User: The target is a MutT/nudix family protein from Pseudomonadota.

Target sequence: MRNYLWQIKKIILSLLGHKTVGARALVINDNKVLLVKHSYTPGWYTIGGAVEKGETPVEAVQRELFEEVGVKCLTLPKLFSVYHNHREKRDDYVVFYLVDKFEKEWVSSDEILDAQWFELQALPHDISPATQRRIDEYIGTRMVDERW

Starting binder: MSPDGRMAAMLIASGLRLRGLGAEYESIRQDVKAAEAAGDKDAARVARQAKSRVRVQMIKLRQFMFPLFFSDN

Backbone model:
Amino acid sequence: MRNYLWQIKKIILSLLGHKTVGARALVINDNKVLLVKHSYTPGWYTIGGAVEKGETPVEAVQRELFEEVGVKCLTLPKLFSVYHNHREKRDDYVVFYLVDKFEKEWVSSDEILDAQWFELQALPHDISPATQRRIDEYIGTRMVDERW
Amino acid sequence: MSPDGRMAAMLIASGLRLRGLGAEYESIRQDVKAAEAAGDKDAARVARQAKSRVRVQMIKLRQFMFPLFFSDN
């Protein structure tokens, strides 16, 4: 029984994937950052998601910015760094970009409950720890890490 | 049903559903590409919204499944 259960768990884990690549961006306007609140998890996060089949990471982040918050980049997003995020026996790699020249239009998304601009000095208390670290690295009060 | 039997049934059902959602996601992704290639902005917008709904369902399903894999009971 328990050996059978472990075999089922292994099969399902293979469907979930054990290595993934995502692309995320810090969207900056002067001294403010655009953050999002998702419908499926609490807290404030950077914008992004999985790299889809056939996409480069920079294409993925441009797509996610438009789909989630209606941000259309006027210049190519600038690569900031790449991070490793080890979670529950999965390896997730995050390609992280900066975007500071864009147009914004209204969009709706079932994924996004809210999108707000925050002053870099007045971030929400329920900001995700990883998002806080990326902002600290952007500001220069933290050394750029390799861990998400 | 025994606790191990209930766990197995939940894992199998969730895995089948996740596979089905993945197929639906890929189909809608192709619909988005087709609408974009045709220049049909309204069809592209509708397809992107449908893709977003399926993505949320997949995320929530993974969140539900997570305790089932990492509870060592």

All structures and outcomes here are computed predictions, not measurements. What happens in the first trial, with binder changes A8E and Y25P?

Model: In the binder's first helix, A8 grazes target L5 and I8, while Y25 rests against target E52 and hydrogen bonds to it. The pair is predicted to impair binding severely, so the start remains the reference, the best design so far. No reliable bound arrangement emerges. Proline may disrupt the helix, and glutamate may suit its nonpolar neighbours poorly, but their effects cannot be separated.

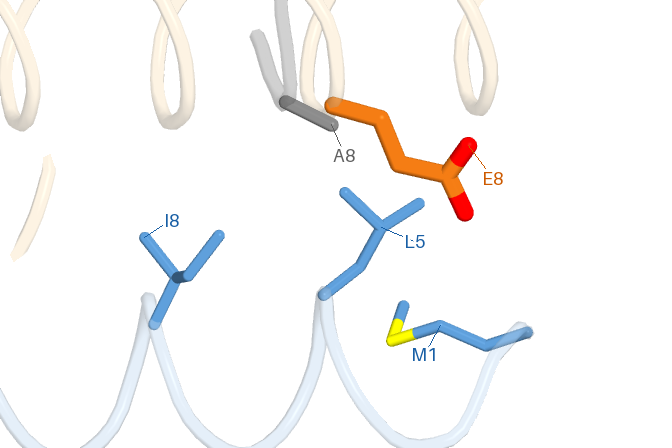
A8E near target M1, L5 and I8, with the old side chain gray, the new one orange and target residues blue. The close-ups each come from a single predicted structure, whose polar contacts are dashed; only those that persist from model to model count as bonds in the text.

User: What about G15Y?

Model: G15, also in the first helix, only brushes target I12 and L15. Predicted affinity is higher with tyrosine, and this becomes the reference. Y15 lies against target I12, L15 and L16, although binder L18 loses touch with L16. The ring probably covers a hydrophobic stretch of target helix that glycine leaves open.

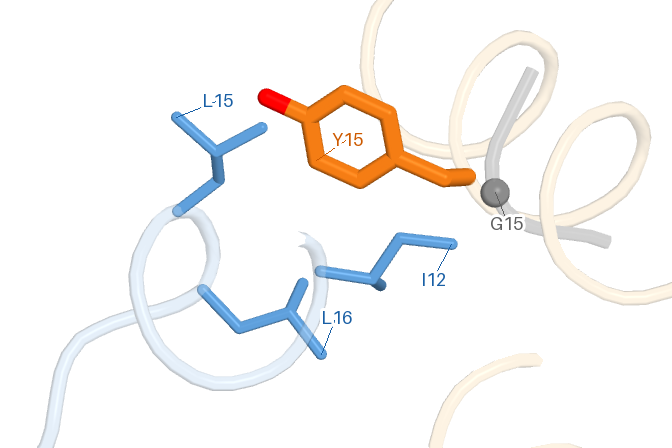
G15Y beside target I12, L15 and L16.

User: And F64Y with F70L?

Model: In the second helix, F64 has no lasting target contact, and F70 leans on target K89. Predicted binding is about the same, so neither change is kept. Y64 finds no steady partner either, L70 only skims K89, and binder A8 gains contact with target Y4. These small shifts may balance out.

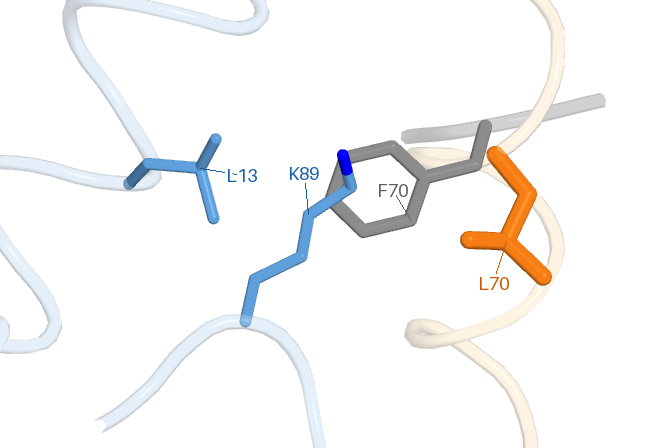
F70L with target L13 and K89.

User: How does I59L with F66Y fare?

Model: Both are in the second helix, where I59 touches target Y40 and F66 touches target E88. This variant is a poorer predicted binder and is set aside. L59 still meets Y40, and Y66 contacts target E88 and K89, hydrogen bonding to the K89 backbone. However, binder Q63 loses its hydrogen bond to the Y40 backbone. A disturbed fit around Y40 may outweigh the gains, though neither change is isolated.

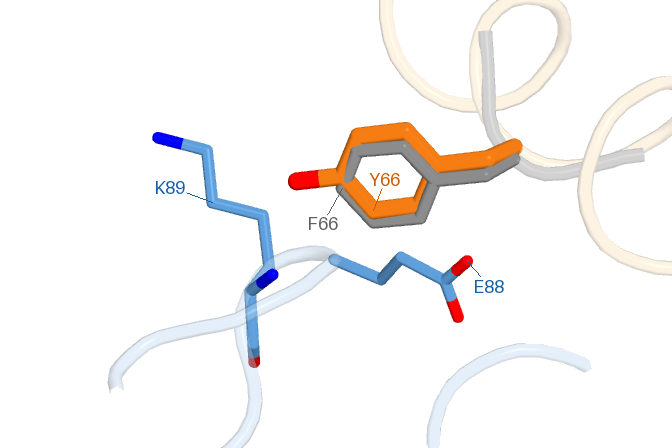
F66Y with target E88 and K89.

User: What if I59L comes with F69Y?

Model: I59 sits against target Y40, while F69, late in the second helix, covers target K9, I12, L13 and L16. The combination is predicted to destabilize the complex, and the reference stands. L59 keeps Y40, but Y69 retains only K9 and L13, and binder R55 loses its salt bridge to target E68. A hydroxyl may be unwelcome on this largely nonpolar patch, or the cost may come from I59L.

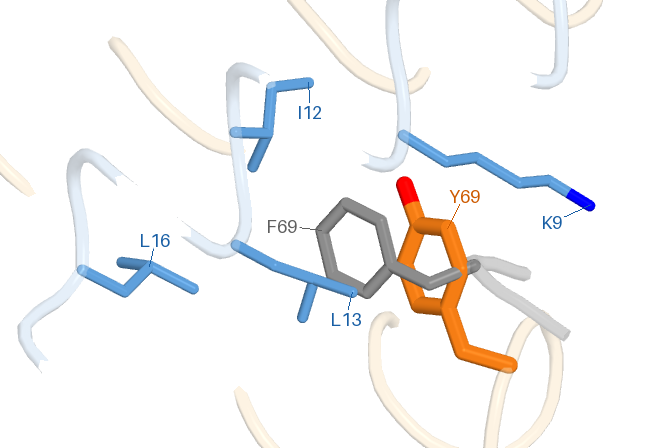
F69Y among target K9, I12, L13 and L16.

User: What does R29M do?

Model: R29, in the first helix, lies along target E52, forms a salt bridge with it and hydrogen bonds to the backbone of target K53. Predicted affinity is lower, so arginine stays. M29 still touches E52 but makes neither polar interaction, and the bridge from binder R55 to target E68 also goes. The site appears to need charge and hydrogen bonding as well as a long side chain.

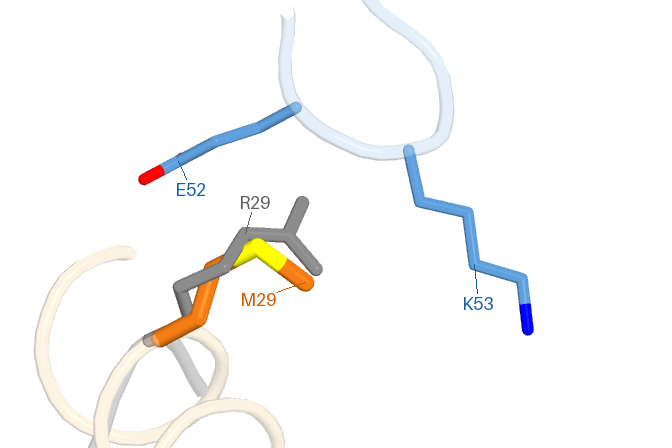
R29M beside target E52 and K53.

User: And R53H?

Model: In the reference, R53 of the second helix rests on target D110. Predicted affinity is essentially unchanged, and R53 is retained. Histidine hydrogen bonds to D110, plausibly trading one modest interaction for another.

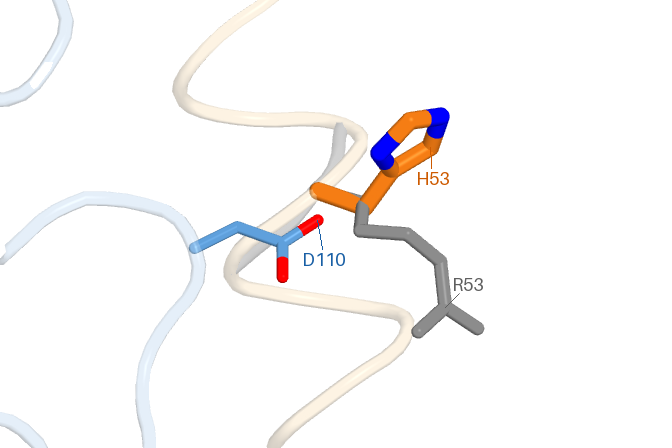
R53H next to target D110.

User: What happens with F66W?

Model: F66 contacts target E88. The variant is a comparable predicted binder and is not carried forward. W66 reaches target L13, E88 and R90 and hydrogen bonds to E88. The contacts do not explain why this broader footprint brings no gain.

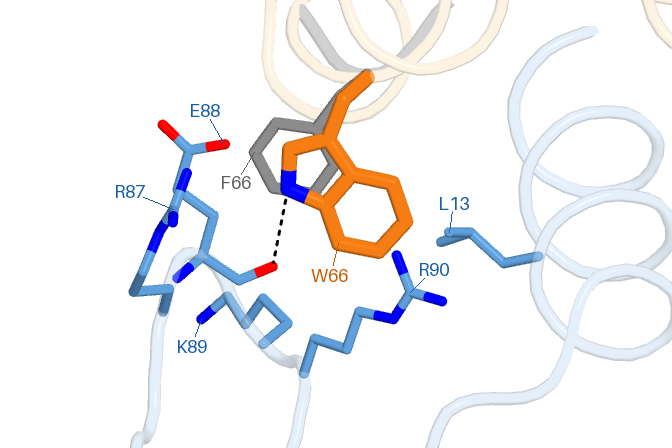
F66W amid target L13, E88, K89 and R90.

User: How about A8I with I59F?

Model: A8 lightly touches target Y4, L5 and I8, and I59 meets target Y40. The result is a far poorer predicted binder, leaving the reference in place. The new isoleucine presses on target L5 and I8, and F59 stays on Y40. Binder D4 and V56 gain contact with target M1 and Y40, respectively. Meanwhile, binder I12 loses target I8, and binder Q63 loses its bond to the Y40 backbone. Extra bulk at either site may push the helices out of position.

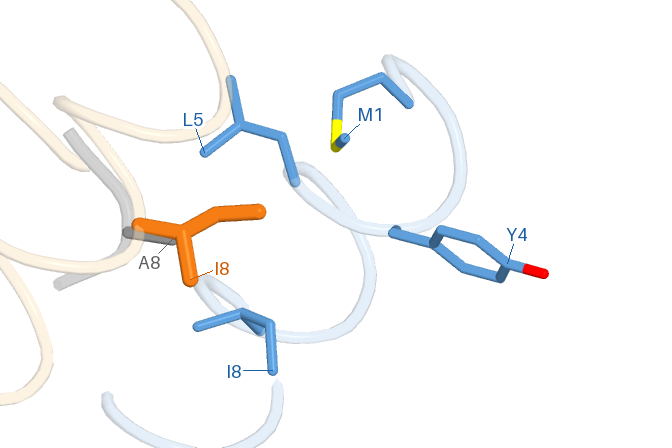
A8I near target M1, Y4, L5 and I8.

User: What about F66Y together with F69L?

Model: F66 touches target E88, and F69 spans target K9, I12, L13 and L16. Together the changes are predicted to improve binding, and both join G15Y in the reference. Y66 now lies against target L13, L16 and R90, L69 keeps K9, I12 and L13, and binder F70 gains E88. The smaller leucine may let tyrosine reach the hydrophobic helix, but the credit belongs to the pair.

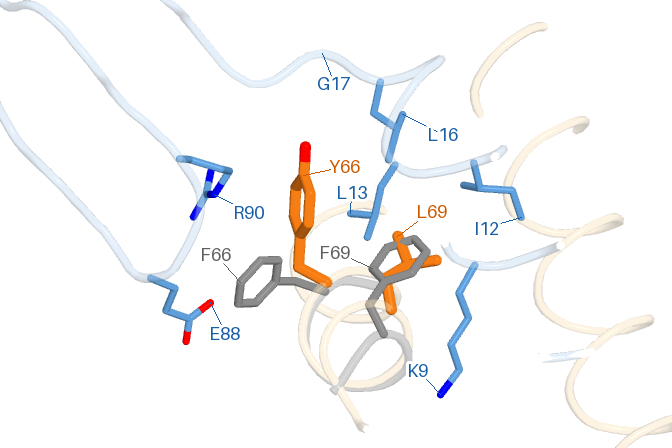
F66Y and F69L with target K9, I12, L13, L16, E88 and R90.

User: And K51Y with L69Y?

Model: K51, in the second helix, forms salt bridges with target E52 and E67, close to the like charge of target R63. L69 contacts target K9, I12 and L13. Predicted affinity is much lower, and both changes are dropped. The binder has no dependable placement, so new contacts cannot be read. Losing the salt bridges is a plausible cause, as is crowding from tyrosine at 69.

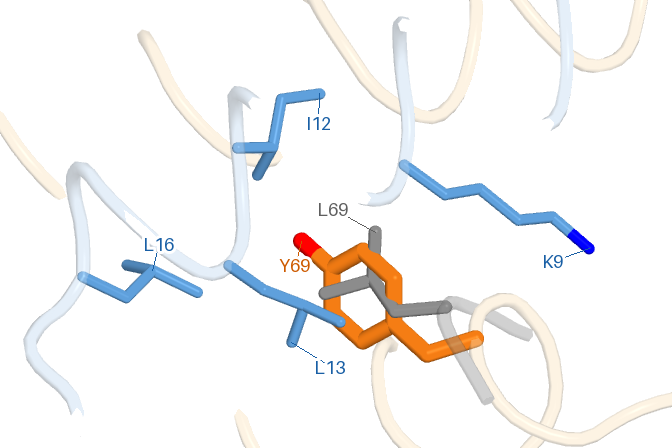
L69Y near target K9, I12, L13 and L16.

User: What does I59V do alone?

Model: I59 is nestled against target Y40. The predicted stability of the complex hardly moves, and isoleucine stays. Valine preserves the contact. Both residues branch at the beta carbon, a shape that may fit here better than leucine or phenylalanine, though those appear only alongside other changes.

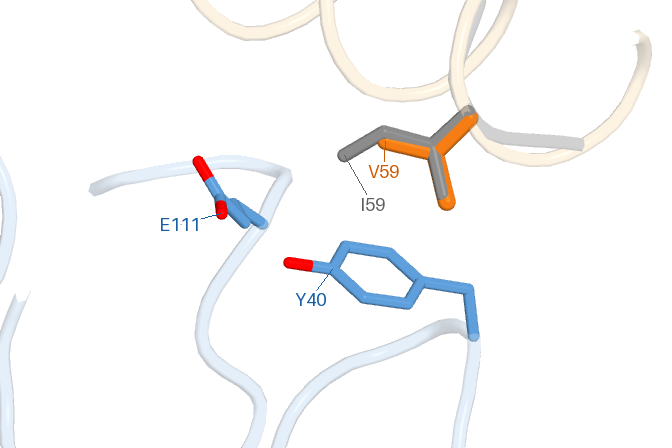
I59V with target Y40 and E111.

User: How does R55H compare?

Model: In this reference, R55 of the second helix makes salt bridges with target E64 and E111 while lying near target R63. Predicted binding is similar, so R55 remains. H55 touches E111 and hydrogen bonds to it. That bond and reduced repulsion from R63 may offset the lost bridges.

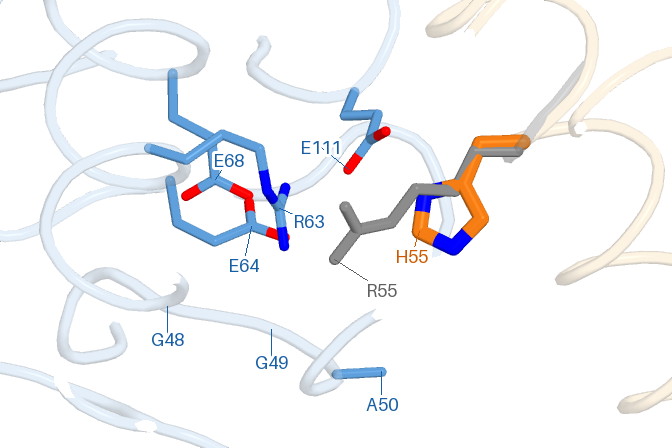
R55H among target R63, E64, E68 and E111.

User: What about L11Y?

Model: L11, in the first helix, leans on target K9. The change is predicted to impair binding and is not kept. Y11 touches target L5 as well as K9, but binder Y66 loses target L13. The larger ring may shift how the binder sits along this target helix.

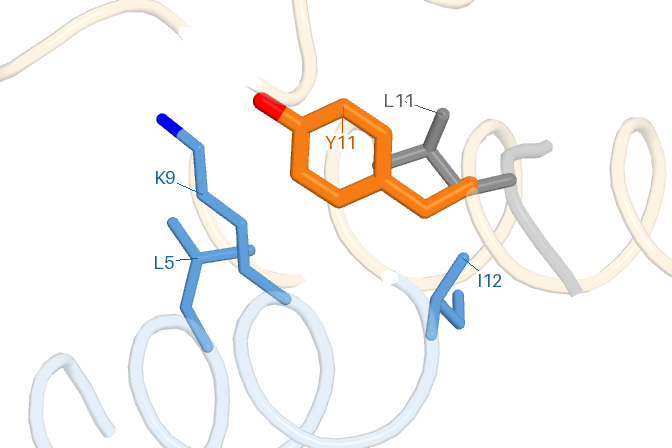
L11Y beside target L5, K9 and I12.

User: And Y25N?

Model: Y25 lies against target E52 and hydrogen bonds to it. Predicted affinity stays about level, and the reference keeps tyrosine. N25 scarcely reaches E52, while binder R55 gains a salt bridge to target E67, which may compensate. The ring thus seems dispensable, suggesting that any harm from Y25P comes from proline itself.

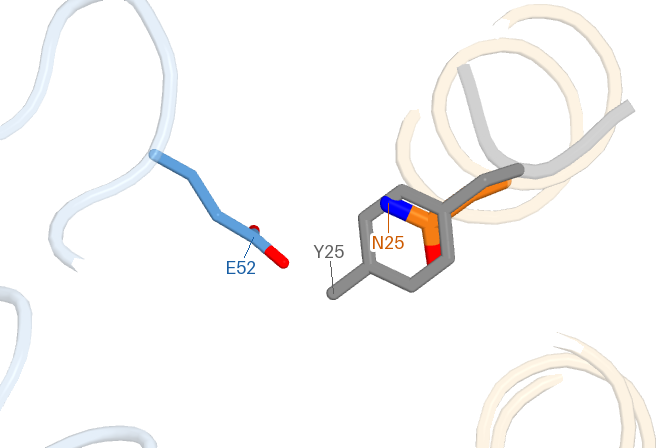
Y25N next to target E52.

User: What happens with F70L on its own?

Model: F70, at the end of the second helix, now contacts target L13, E88 and K89. Leucine is predicted to stabilize the complex, making this the reference. L70 keeps the same partners, and binder Y66 gains E88, perhaps because the smaller neighbour leaves it room. The earlier neutral trial of F70L includes F64Y and lacks Y66 and L69, so the benefit may depend on the surrounding residues.

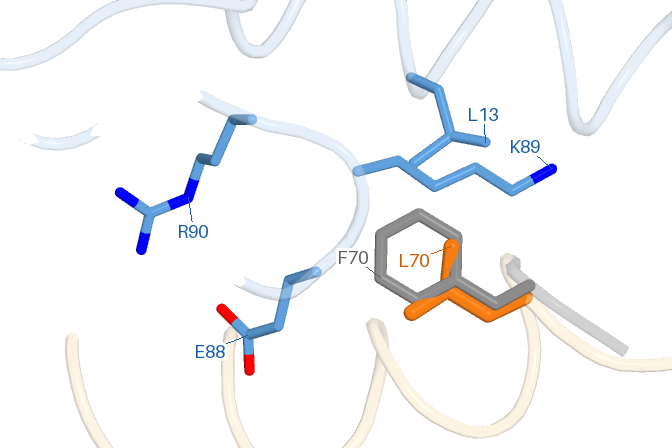
F70L with target L13, E88, K89 and R90.

User: Which design is best overall?

Model: The one carrying G15Y, F66Y, F69L and F70L. It is a far better predicted binder than the start, with a confidently modelled interface.

Its sequence: MSPDGRMAAMLIASYLRLRGLGAEYESIRQDVKAAEAAGDKDAARVARQAKSRVRVQMIKLRQFMYPLLLSDN

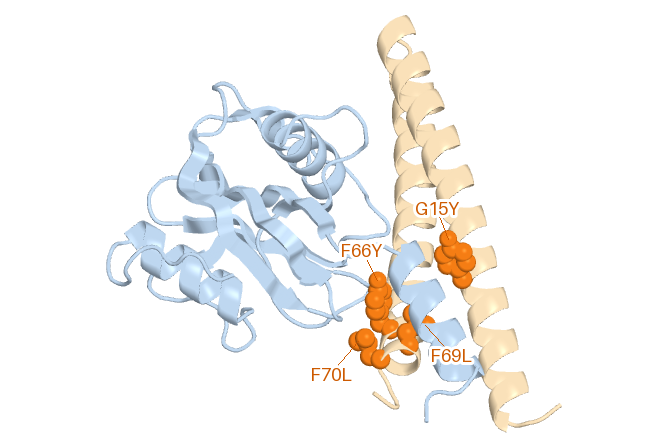
The whole final complex, with the target pale blue, the binder pale orange and side chains that differ from the start as orange spheres.

User: What does this target want from a binder?

Model: The predictions favor hydrophobic coverage of the target helix bearing I8, I12, L13, L15 and L16. On the binder, that means tyrosine at 15, leucine over tyrosine at 11, and tyrosine at 66 combined with leucines at 69 and 70. Positions 66 and 70 also reach the target loop around E88.

Facing the target's acidic residues, they favor arginine at binder position 29 and probably lysine at 51. Near target Y40, they favor isoleucine or valine at 59, with binder Q63 keeping its hydrogen bond to the target backbone. Other binder sites are more forgiving, accepting asparagine at 25 and histidine at 53 or 55.

The predictions argue against methionine at 29. Less certainly, since the evidence comes from paired changes, they also disfavor proline at 25, glutamate or isoleucine at 8, leucine or phenylalanine at 59, and tyrosine at 51 or 69. Added bulk looks most useful where it fills open space on the hydrophobic helix, and extra contacts alone do not ensure higher predicted affinity.